# Mutating a minibinder against an Actinomycetes peptidase inhibitor family I36 protein

The surface covered by the binder consisted mainly of strands and loops, with hydrophobic side chains lying among exposed backbone groups and charged residues. It belonged to a peptidase inhibitor family I36 protein from Actinomycetes. All structures and binding effects described here were computed and would need experimental confirmation.

Target sequence: MSDNEPKLIYGQGAEACPEGNFCLYRASNFNAGQTPGRGDKILAIPSGVYVNDFSEYGFDHSGDGVSAVVNNTAEDNALFSAANQQGHSLPVDRAASIADLRQIPMAGSPNGSWNDQAQSALAARFVGNLRVDQELRGHWAEGPGHAYSGLRS

Starting minibinder, 68 residues: MTAEEFERELEKYDPAEAKELKKEIEELGLTIEEVFKEIAPEFQKNGGPEAMMFQLKRYLKYVKEERQ

Predicted complex (target, then binder):
């Protein structure tokens, strides 16, 4: 089993985000107001993995949207308001967290904020950075495939 | 996509910001082609103009950090 796949876990608090993961929380304040002792859904995305559509992991627009985020990776990341890294972007740089996306304005949002709007994510990665990292680890897989980002709509 | 097309997409998206970013690239001693080569594989997979801008800005941040 590879640690290179997104996992849906349950938890509360920013500390519930495993080291090396970019984590999306179902509820604000890192699920603090959710079921005591259990929390609520967290999508934990390992470093270097893209998620092109959060709805594939149970985070959709119908009230199960992303309300908080923790970047517990060494990579700068961004959220995007549409699938496939389309729409508006919200950077969430390494070691940053946002407890309440209702506090972050988004132009064109139905509710005026980023709350429940994020649908995809992208880590900032570069050829030089990827090449050095692969040499140090000896086996780091390529990022997501190239096909669709090279095509025009 | 070519480096020339990348430059045109940058200018099309936000001409004022493109001007500032190109100035920053030059100040770092880089060319548009060098920058494009470093970031293109990631943003060309999926994404729109905001993904392109995110990758560009974070690459320039990375270069500054490596030199500082």
């Amino acid at each position: 089993m590879s640690d290179n796949e997104p996992k849906l876990i349950y938890g509360q608090g920013a500390e519930a985000c495993p080291e090396g993961n970019f984590c999306l929380y179902r509820a604000s304040n890192f699920n603090a107001g959710q079921t005591p002792g259990r929390g609520d859904k967290i999508l934990a995305i390992p470093s270097g993995v893209y998620v092109n559509d959060f709805s594939e992991y149970g985070f959709d627009h119908s009230g199960d949207g992303v309300s908080a985020v923790v970047n517990n990776t060494a990579e700068d990341n961004a959220l995007f308001s549409a699938a496939n890294q389309q729409g508006h972007s919200l950077p969430v740089d390494r070691a940053a967290s946002i407890a309440d996306l209702r506090q972050i304005p988004m132009a064109g949002s139905p509710n005026g904020s980023w709350n429940d709007q994020a649908q995809s994510a992208l880590a900032a990665r570069f050829v030089g950075n990827l090449r050095v990292d692969q040499e140090l680890r000896g086996h780091w897989a390529e990022g997501p495939g190239h096909a669709y980002s090279g095509l025009r709509s | 996509m070519t480096a020339e097309e990348f430059e045109r997409e940058l200018e099309k998206y936000d001409p004022a910001e493109a001007k500032e970013l190109k100035k920053e690239i030059e100040e770092l001693g880089l060319t548009i082609e060098e920058v494009f080569k470093e970031i293109a594989p990631e943003f060309q997979k999926n994404g729109g103009p905001e993904a392109m801008m995110f990758q560009l800005k974070r690459y320039l941040k990375y270069v500054k950090e490596e030199r500082q």

The starting design was the first lead. Its Glu38, in helix 3, formed a backbone-to-backbone hydrogen bond with target Val127, while the following loop and helix 4 supplied most other contacts.

## Phenylalanine 43 to tyrosine, lysine 45 to methionine, glutamine 55 to glycine

The model indicated greatly impaired binding, and the mutant could not be placed reliably. Neither loop residue had made steady contact, whereas Gln55 had packed against target Leu122 and Ala124 and hydrogen-bonded to nearby backbone. Glycine may have sacrificed that packing and loosened helix 4, although its effect was not isolated.

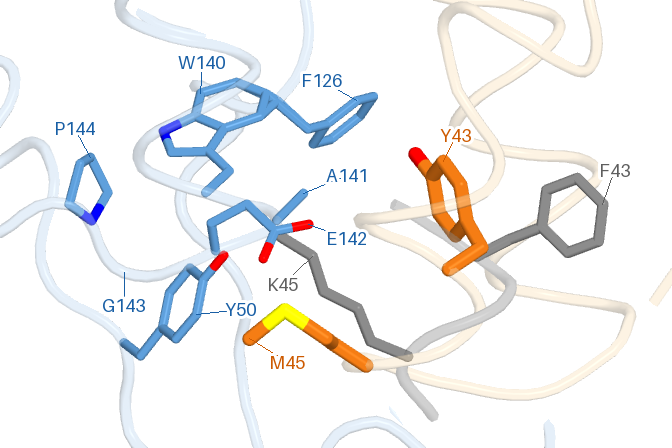
Lysine 45 to methionine and phenylalanine 43 to tyrosine near target Tyr50 and Phe126, with old side chains gray, new ones orange and target residues blue. The close-ups each come from a single predicted structure, whose polar contacts are dashed; the text goes by what most predictions agree on, which may be fewer bonds.

## Lysine 45 to leucine, glycine 47 to asparagine

I read this prediction as a large loss for binding. Loop position 45 still made no steady contact. Asn47 exchanged glycine's backbone hydrogen bonds to target Asn84 and Gln86 for a bond to Gln85, and the binder shifted, breaking the bonds from Glu38 to target Val127 and Gly128.

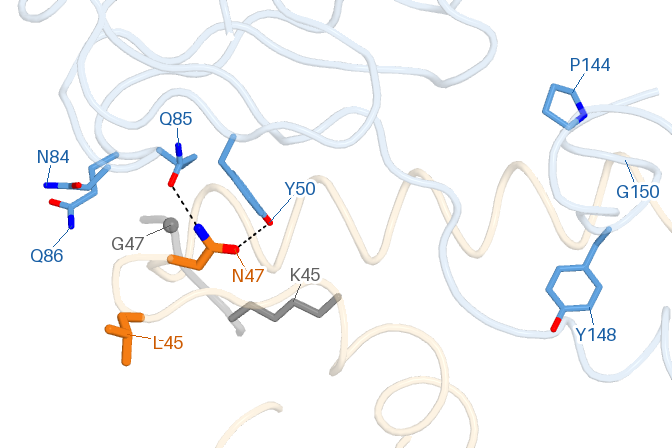
Glycine 47 to asparagine and lysine 45 to leucine, with target Asn84, Gln85 and Gln86.

## Lysine 45 to glutamate, glutamate 50 to aspartate, tyrosine 62 to tryptophan

For predicted binding, this combination was highly detrimental. Local contacts explained little: Glu45 stayed free, and in helix 4 Asp50 kept the hydrogen bonds to target Ser89 while Trp62 still met target Phe126. The binder nevertheless moved, again losing the Glu38 hydrogen bonds.

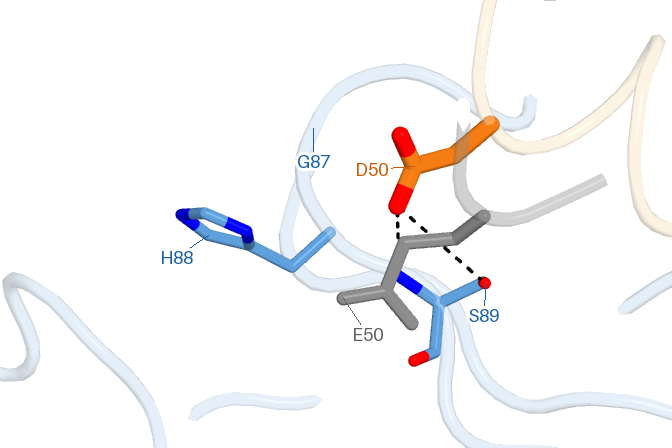
Glutamate 50 to aspartate beside target Gly87, His88 and Ser89.

## Glutamine 44 to proline, glycine 47 to isoleucine, arginine 58 to alanine

In this mutant, modelled binding was stronger than in the current lead, and all three mutations were carried forward. Unlike glutamine, Pro44 rested against target Tyr50 and Leu122, while Ile47 gave up glycine's hydrogen bonds. In helix 4, Ala58 lost arginine's salt bridges to target Asp76 and Asp93 and touched Phe126 in a shifted pose. New hydrophobic packing and a stiffer loop may have outweighed the polar losses.

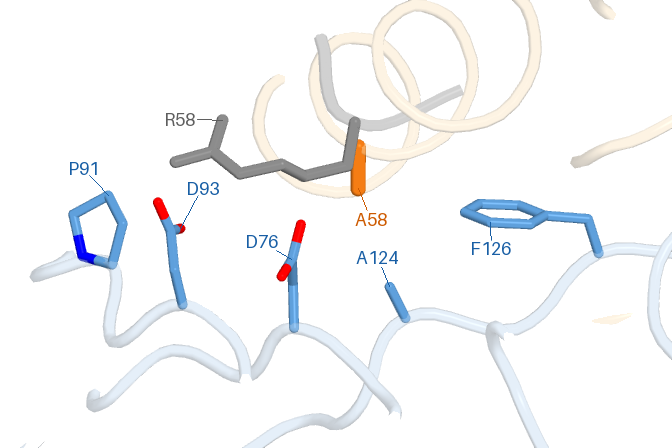
Arginine 58 to alanine, with target Asp76, Asp93 and Phe126.

## Glutamate 50 to tyrosine, alanine 51 to asparagine

Predicted affinity was severely compromised, and no dependable pose emerged. Both original helix 4 residues had lain against target Phe80, with Glu50 also hydrogen-bonding to target Ser89. Larger side chains may have crowded this close approach.

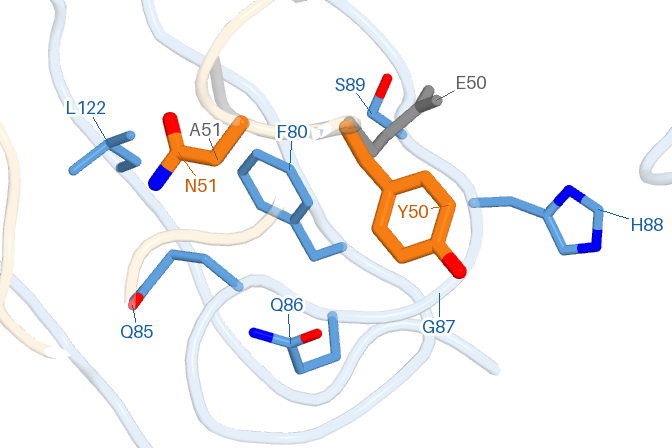
Glutamate 50 to tyrosine and alanine 51 to asparagine, overlaid on the earlier pose by target Phe80 and Ser89.

## Alanine 58 to leucine, glutamate 66 to arginine

The model returned much poorer binding, without a trustworthy placement. Glu66 had lacked a steady partner, whereas Ala58 had sat against target Phe126. Leucine may have been too bulky there, though the charge reversal could also have contributed.

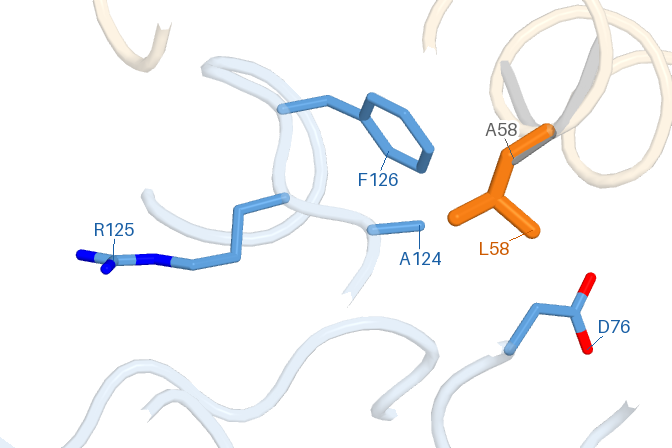
Alanine 58 to leucine, overlaid on the earlier pose by target Ala124 and Phe126.

## Glutamate 42 to isoleucine, alanine 58 to lysine

This pair amounted to a large predicted loss. In the loop, Ile42 kept target Phe126 but lost Arg125 and Leu130. Lys58 gained a salt bridge to target Glu75 and hydrogen bonds to target backbone, yet the binder shifted and its Glu38 and Pro41 left target Val127. The new polar contacts apparently could not compensate.

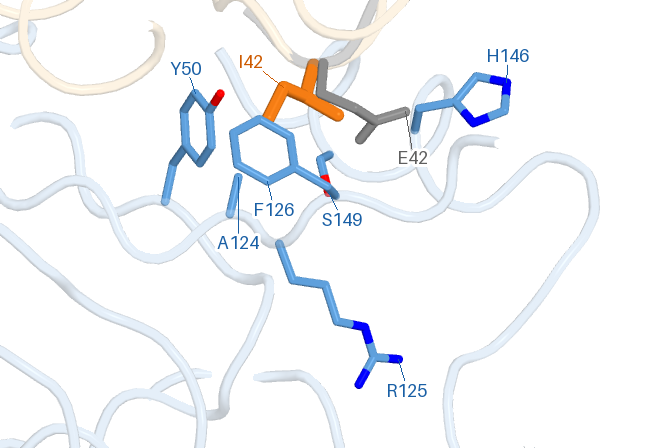
Glutamate 42 to isoleucine near target Arg125 and Phe126, with the old binder overlaid on the new pose.

## Isoleucine 39 to leucine, glutamate 42 to asparagine, alanine 51 to isoleucine

As far as computed binding went, these mutations were very harmful, leaving the pose uncertain. Ile39 in helix 3 and Glu42 had both touched target Phe126, and Ala51 had faced target Phe80. Branched isoleucine may not have fitted in place of alanine, but the three effects could not be separated.

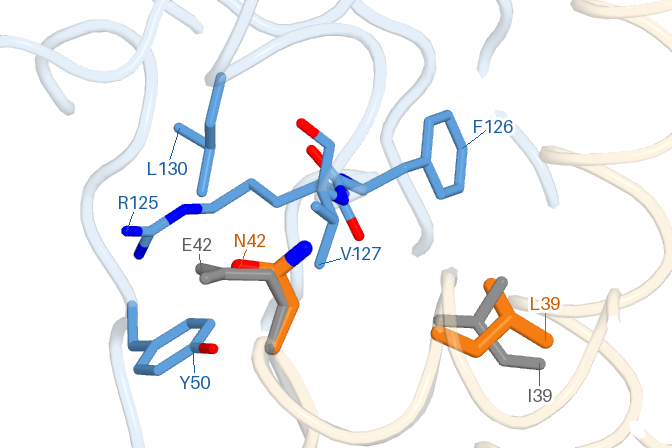
Glutamate 42 to asparagine and isoleucine 39 to leucine, overlaid on the earlier pose by target Arg125 and Phe126.

## Glutamate 50 to isoleucine, phenylalanine 54 to asparagine, glutamate 65 to aspartate

This mutant was predicted to bind far more weakly than the current lead and had no reliable pose. Phe54 had covered target Asn77, Ala78, Leu122 and Ala124, a largely nonpolar patch that asparagine probably suited poorly. Isoleucine could not reproduce the side-chain hydrogen bonds of Glu50, and the shorter Asp65 may have strained the salt bridge to target Arg94.

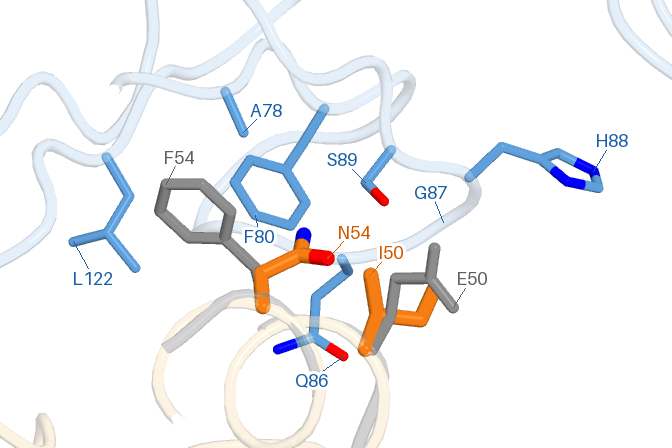
Phenylalanine 54 to asparagine and glutamate 50 to isoleucine, overlaid on the earlier pose by target Ala78, Ser89 and Leu122.

## Glutamate 38 to arginine, glutamate 50 to glutamine, alanine 58 to glycine

Expected affinity was essentially unaltered, so the current lead was retained. Arg38 preserved the backbone bond to target Val127, an interaction that needs no particular charge. Gln50 stayed on target Phe80 and hydrogen-bonded to Gly87 instead of Ser89, while Gly58 only grazed target Ala124 and Phe126. Small gains and losses may have cancelled.

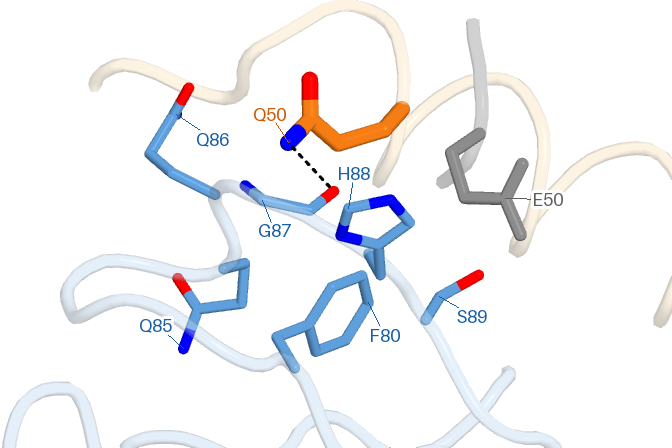
Glutamate 50 to glutamine among target Phe80, Gly87 and Ser89.

## Arginine 8 to lysine, glutamate 42 to tyrosine

The model reported improved binding, and this mutant became the current lead. Position 8, in helix 1, made no steady contact before or after. Tyr42 lay against target Arg125, Phe126, Val127 and Trp140, suggesting that a broad ring suited this surface better than a carboxylate. Binder Tyr62 also gained hydrogen bonds to the backbone of target Gly128 and Leu130.

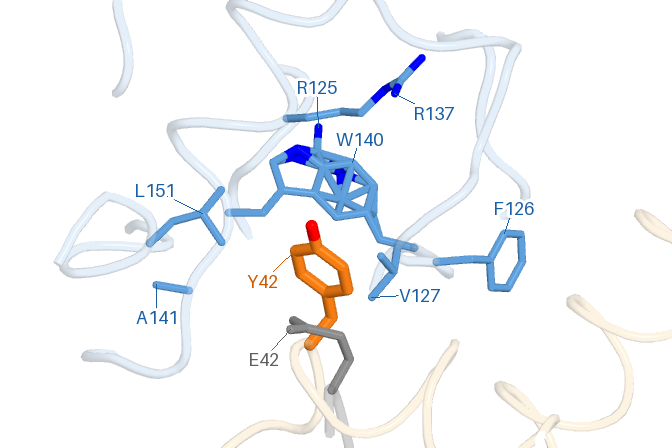
Glutamate 42 to tyrosine, with target Arg125, Phe126, Val127 and Trp140.

## Tyrosine 42 to tryptophan, phenylalanine 54 to tyrosine, tyrosine 62 to arginine

I took this result as a major setback for predicted binding. Tyr54 added a hydrogen bond to target Asn77, but Trp42 lost target Val127 and Trp140, and Arg62 kept only target Phe126. Salt bridges from Glu65 and Glu66 to target Arg131 also disappeared, suggesting a looser hold at the end of helix 4.

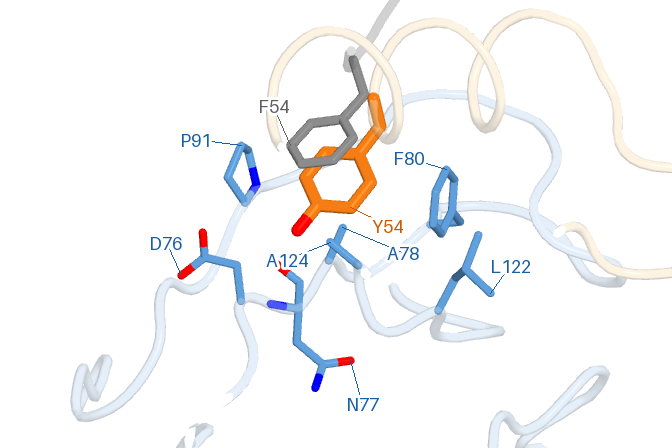
Phenylalanine 54 to tyrosine beside target Asn77, Ala78 and Phe80.

## Lysine 45 to proline, glutamine 55 to methionine, tyrosine 59 to phenylalanine

For modelled binding, this set was beneficial, and it passed into the current lead. Pro45 settled against target Tyr50, which lysine had only brushed. Met55 gave up glutamine's hydrogen bonds but remained on target Leu122 and Ala124, and Phe59 kept the contact with target Phe126. Together, the less polar side chains probably matched these hydrophobic partners better.

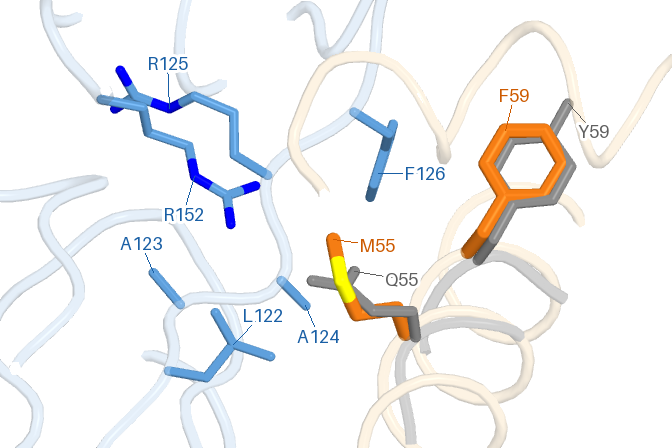
Glutamine 55 to methionine and tyrosine 59 to phenylalanine, with target Leu122, Ala124 and Phe126.

## Glutamate 50 to methionine, tyrosine 62 to isoleucine, glutamate 66 to leucine

Here the computed association was much weaker than in the current lead. Met50 lost the hydrogen bonds to target Ser89, Ile62 those to target Gly128 and Leu130, and Leu66 the salt bridge to target Arg131. The displaced binder found new packing, which apparently did not replace these polar interactions.

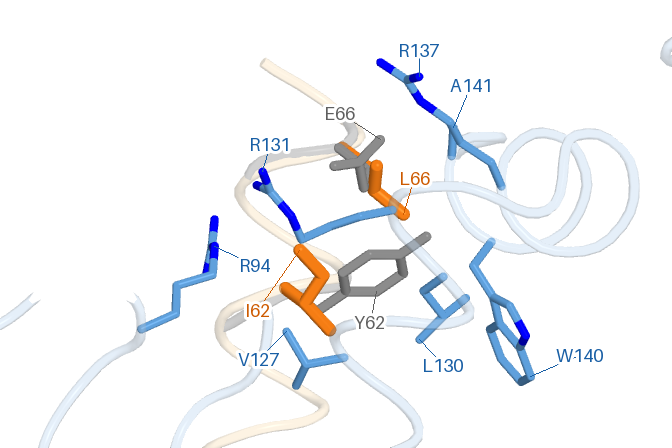
Tyrosine 62 to isoleucine and glutamate 66 to leucine near target Leu130 and Arg131, with the old binder overlaid on the new pose.

## Proline 44 to arginine, glutamate 66 to proline

Predicted affinity fell sharply. Arg44 hydrogen-bonded to target Asn84 and Gln85 but left Leu122, and Pro66, a poor helix former, lost the salt bridge to target Arg131. The binder moved, separating Pro45 from target Tyr50 and breaking the Glu38 backbone bond.

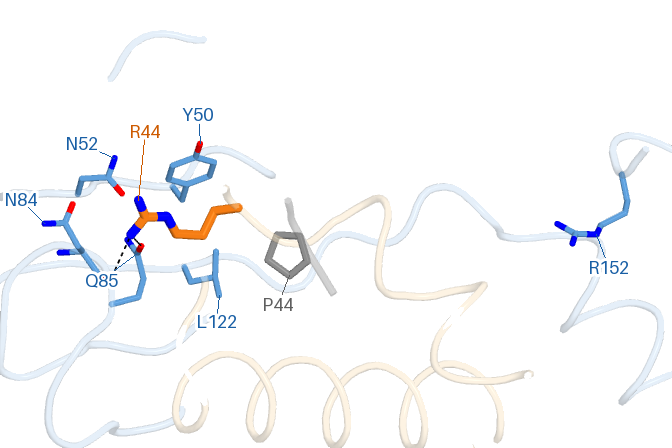
Proline 44 to arginine, with target Tyr50, Asn84, Gln85 and Leu122.

## Tyrosine 42 to methionine, phenylalanine 54 to isoleucine

The model showed strongly impaired binding. Met42 retained only target Phe126, and Ile54 only target Ala78 and Leu122, while binder Glu38 lost its backbone bond to target Val127 as the pose changed. The aliphatic replacements seemingly could not cover the surface that the rings had spanned.

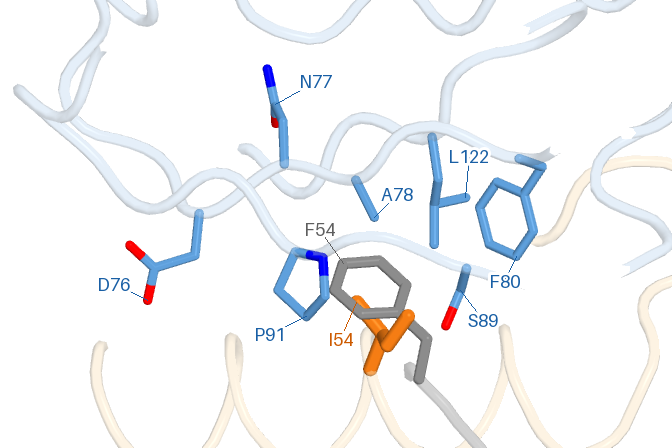
Phenylalanine 54 to isoleucine near target Asn77, Ala78 and Leu122.

## Phenylalanine 59 to alanine, lysine 61 to threonine, tyrosine 62 to valine

In my reading, these helix 4 mutations were a heavy loss for predicted binding. Ala59 still touched target Phe126, but Thr61 lost the salt bridges to target Asp76 and Asp93, and Val62 made no lasting contact. The pose shifted, perhaps because the shorter side chains could not reach their former partners.

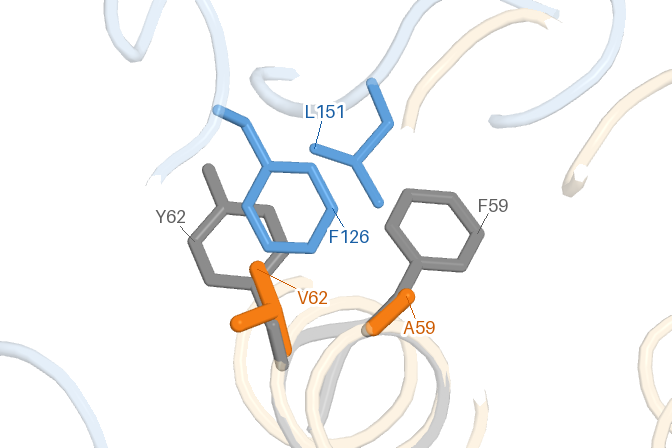
Tyrosine 62 to valine and phenylalanine 59 to alanine near target Phe126, with the old binder overlaid on the new pose.

## Glutamate 50 to tyrosine, methionine 55 to tyrosine

In terms of expected binding, this pair was highly detrimental. Tyr50 lost the hydrogen bonds to target Ser89, although Tyr55 added contacts with target Ala123 and Phe126. Accommodating both rings may have caused the accompanying shift, which pulled the binder off target Val127 and its Pro45 off target Tyr50.

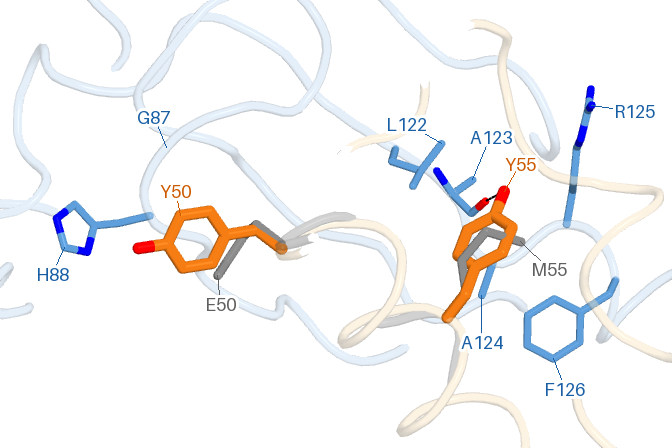
Methionine 55 to tyrosine and glutamate 50 to tyrosine near target His88, Ala123 and Phe126, with the old binder overlaid on the new pose.

## The resulting design and the target's preferences

The best design was the lead that acquired Pro45, Met55 and Phe59, having inherited Lys8, Tyr42, Pro44, Ile47 and Ala58. It was predicted to bind far better than the starting design.

Final sequence: MTAEEFEKELEKYDPAEAKELKKEIEELGLTIEEVFKEIAPYFPPNIGPEAMMFMLKAFLKYVKEERQ

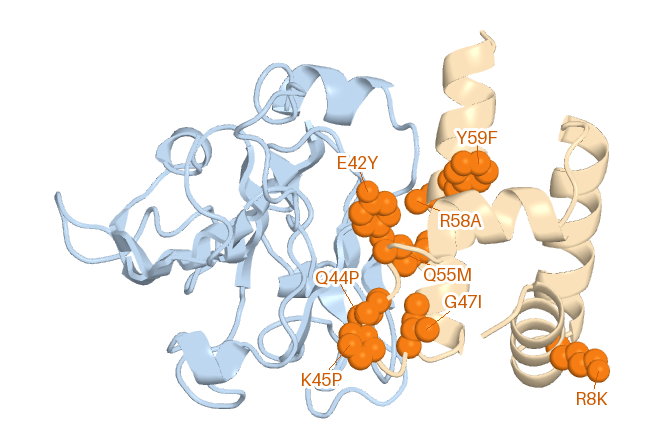
The final complex, with the target pale blue, the binder pale orange and side chains that differ from the start as orange spheres.

The predictions favored a closely fitted hydrophobic center, although mutations always came in groups and each positional preference remained an inference. In the binder's loop, this meant tyrosine at 42 against target Arg125 to Val127, and prolines at 44 and 45 against target Tyr50. In helix 4, it meant Phe54 and Met55 over target Leu122 and Ala124, Phe59 on target Phe126, and small residues at 51 and 58.

Around that center, the predictions favored polar contacts: glutamate or possibly glutamine at 50, Lys61 opposite target Asp76 and Asp93, Tyr62 bonded to target backbone, and Glu65 and Glu66 near target Arg131. They disfavored added bulk at 51 or 58, tyrosine at 50, removal of the rings at 54 or 62, and hydrophobic replacement of the polar contacts. Every mutant that lost the backbone bond between binder position 38 and target Val127 was predicted to bind far worse, whatever contacts it gained.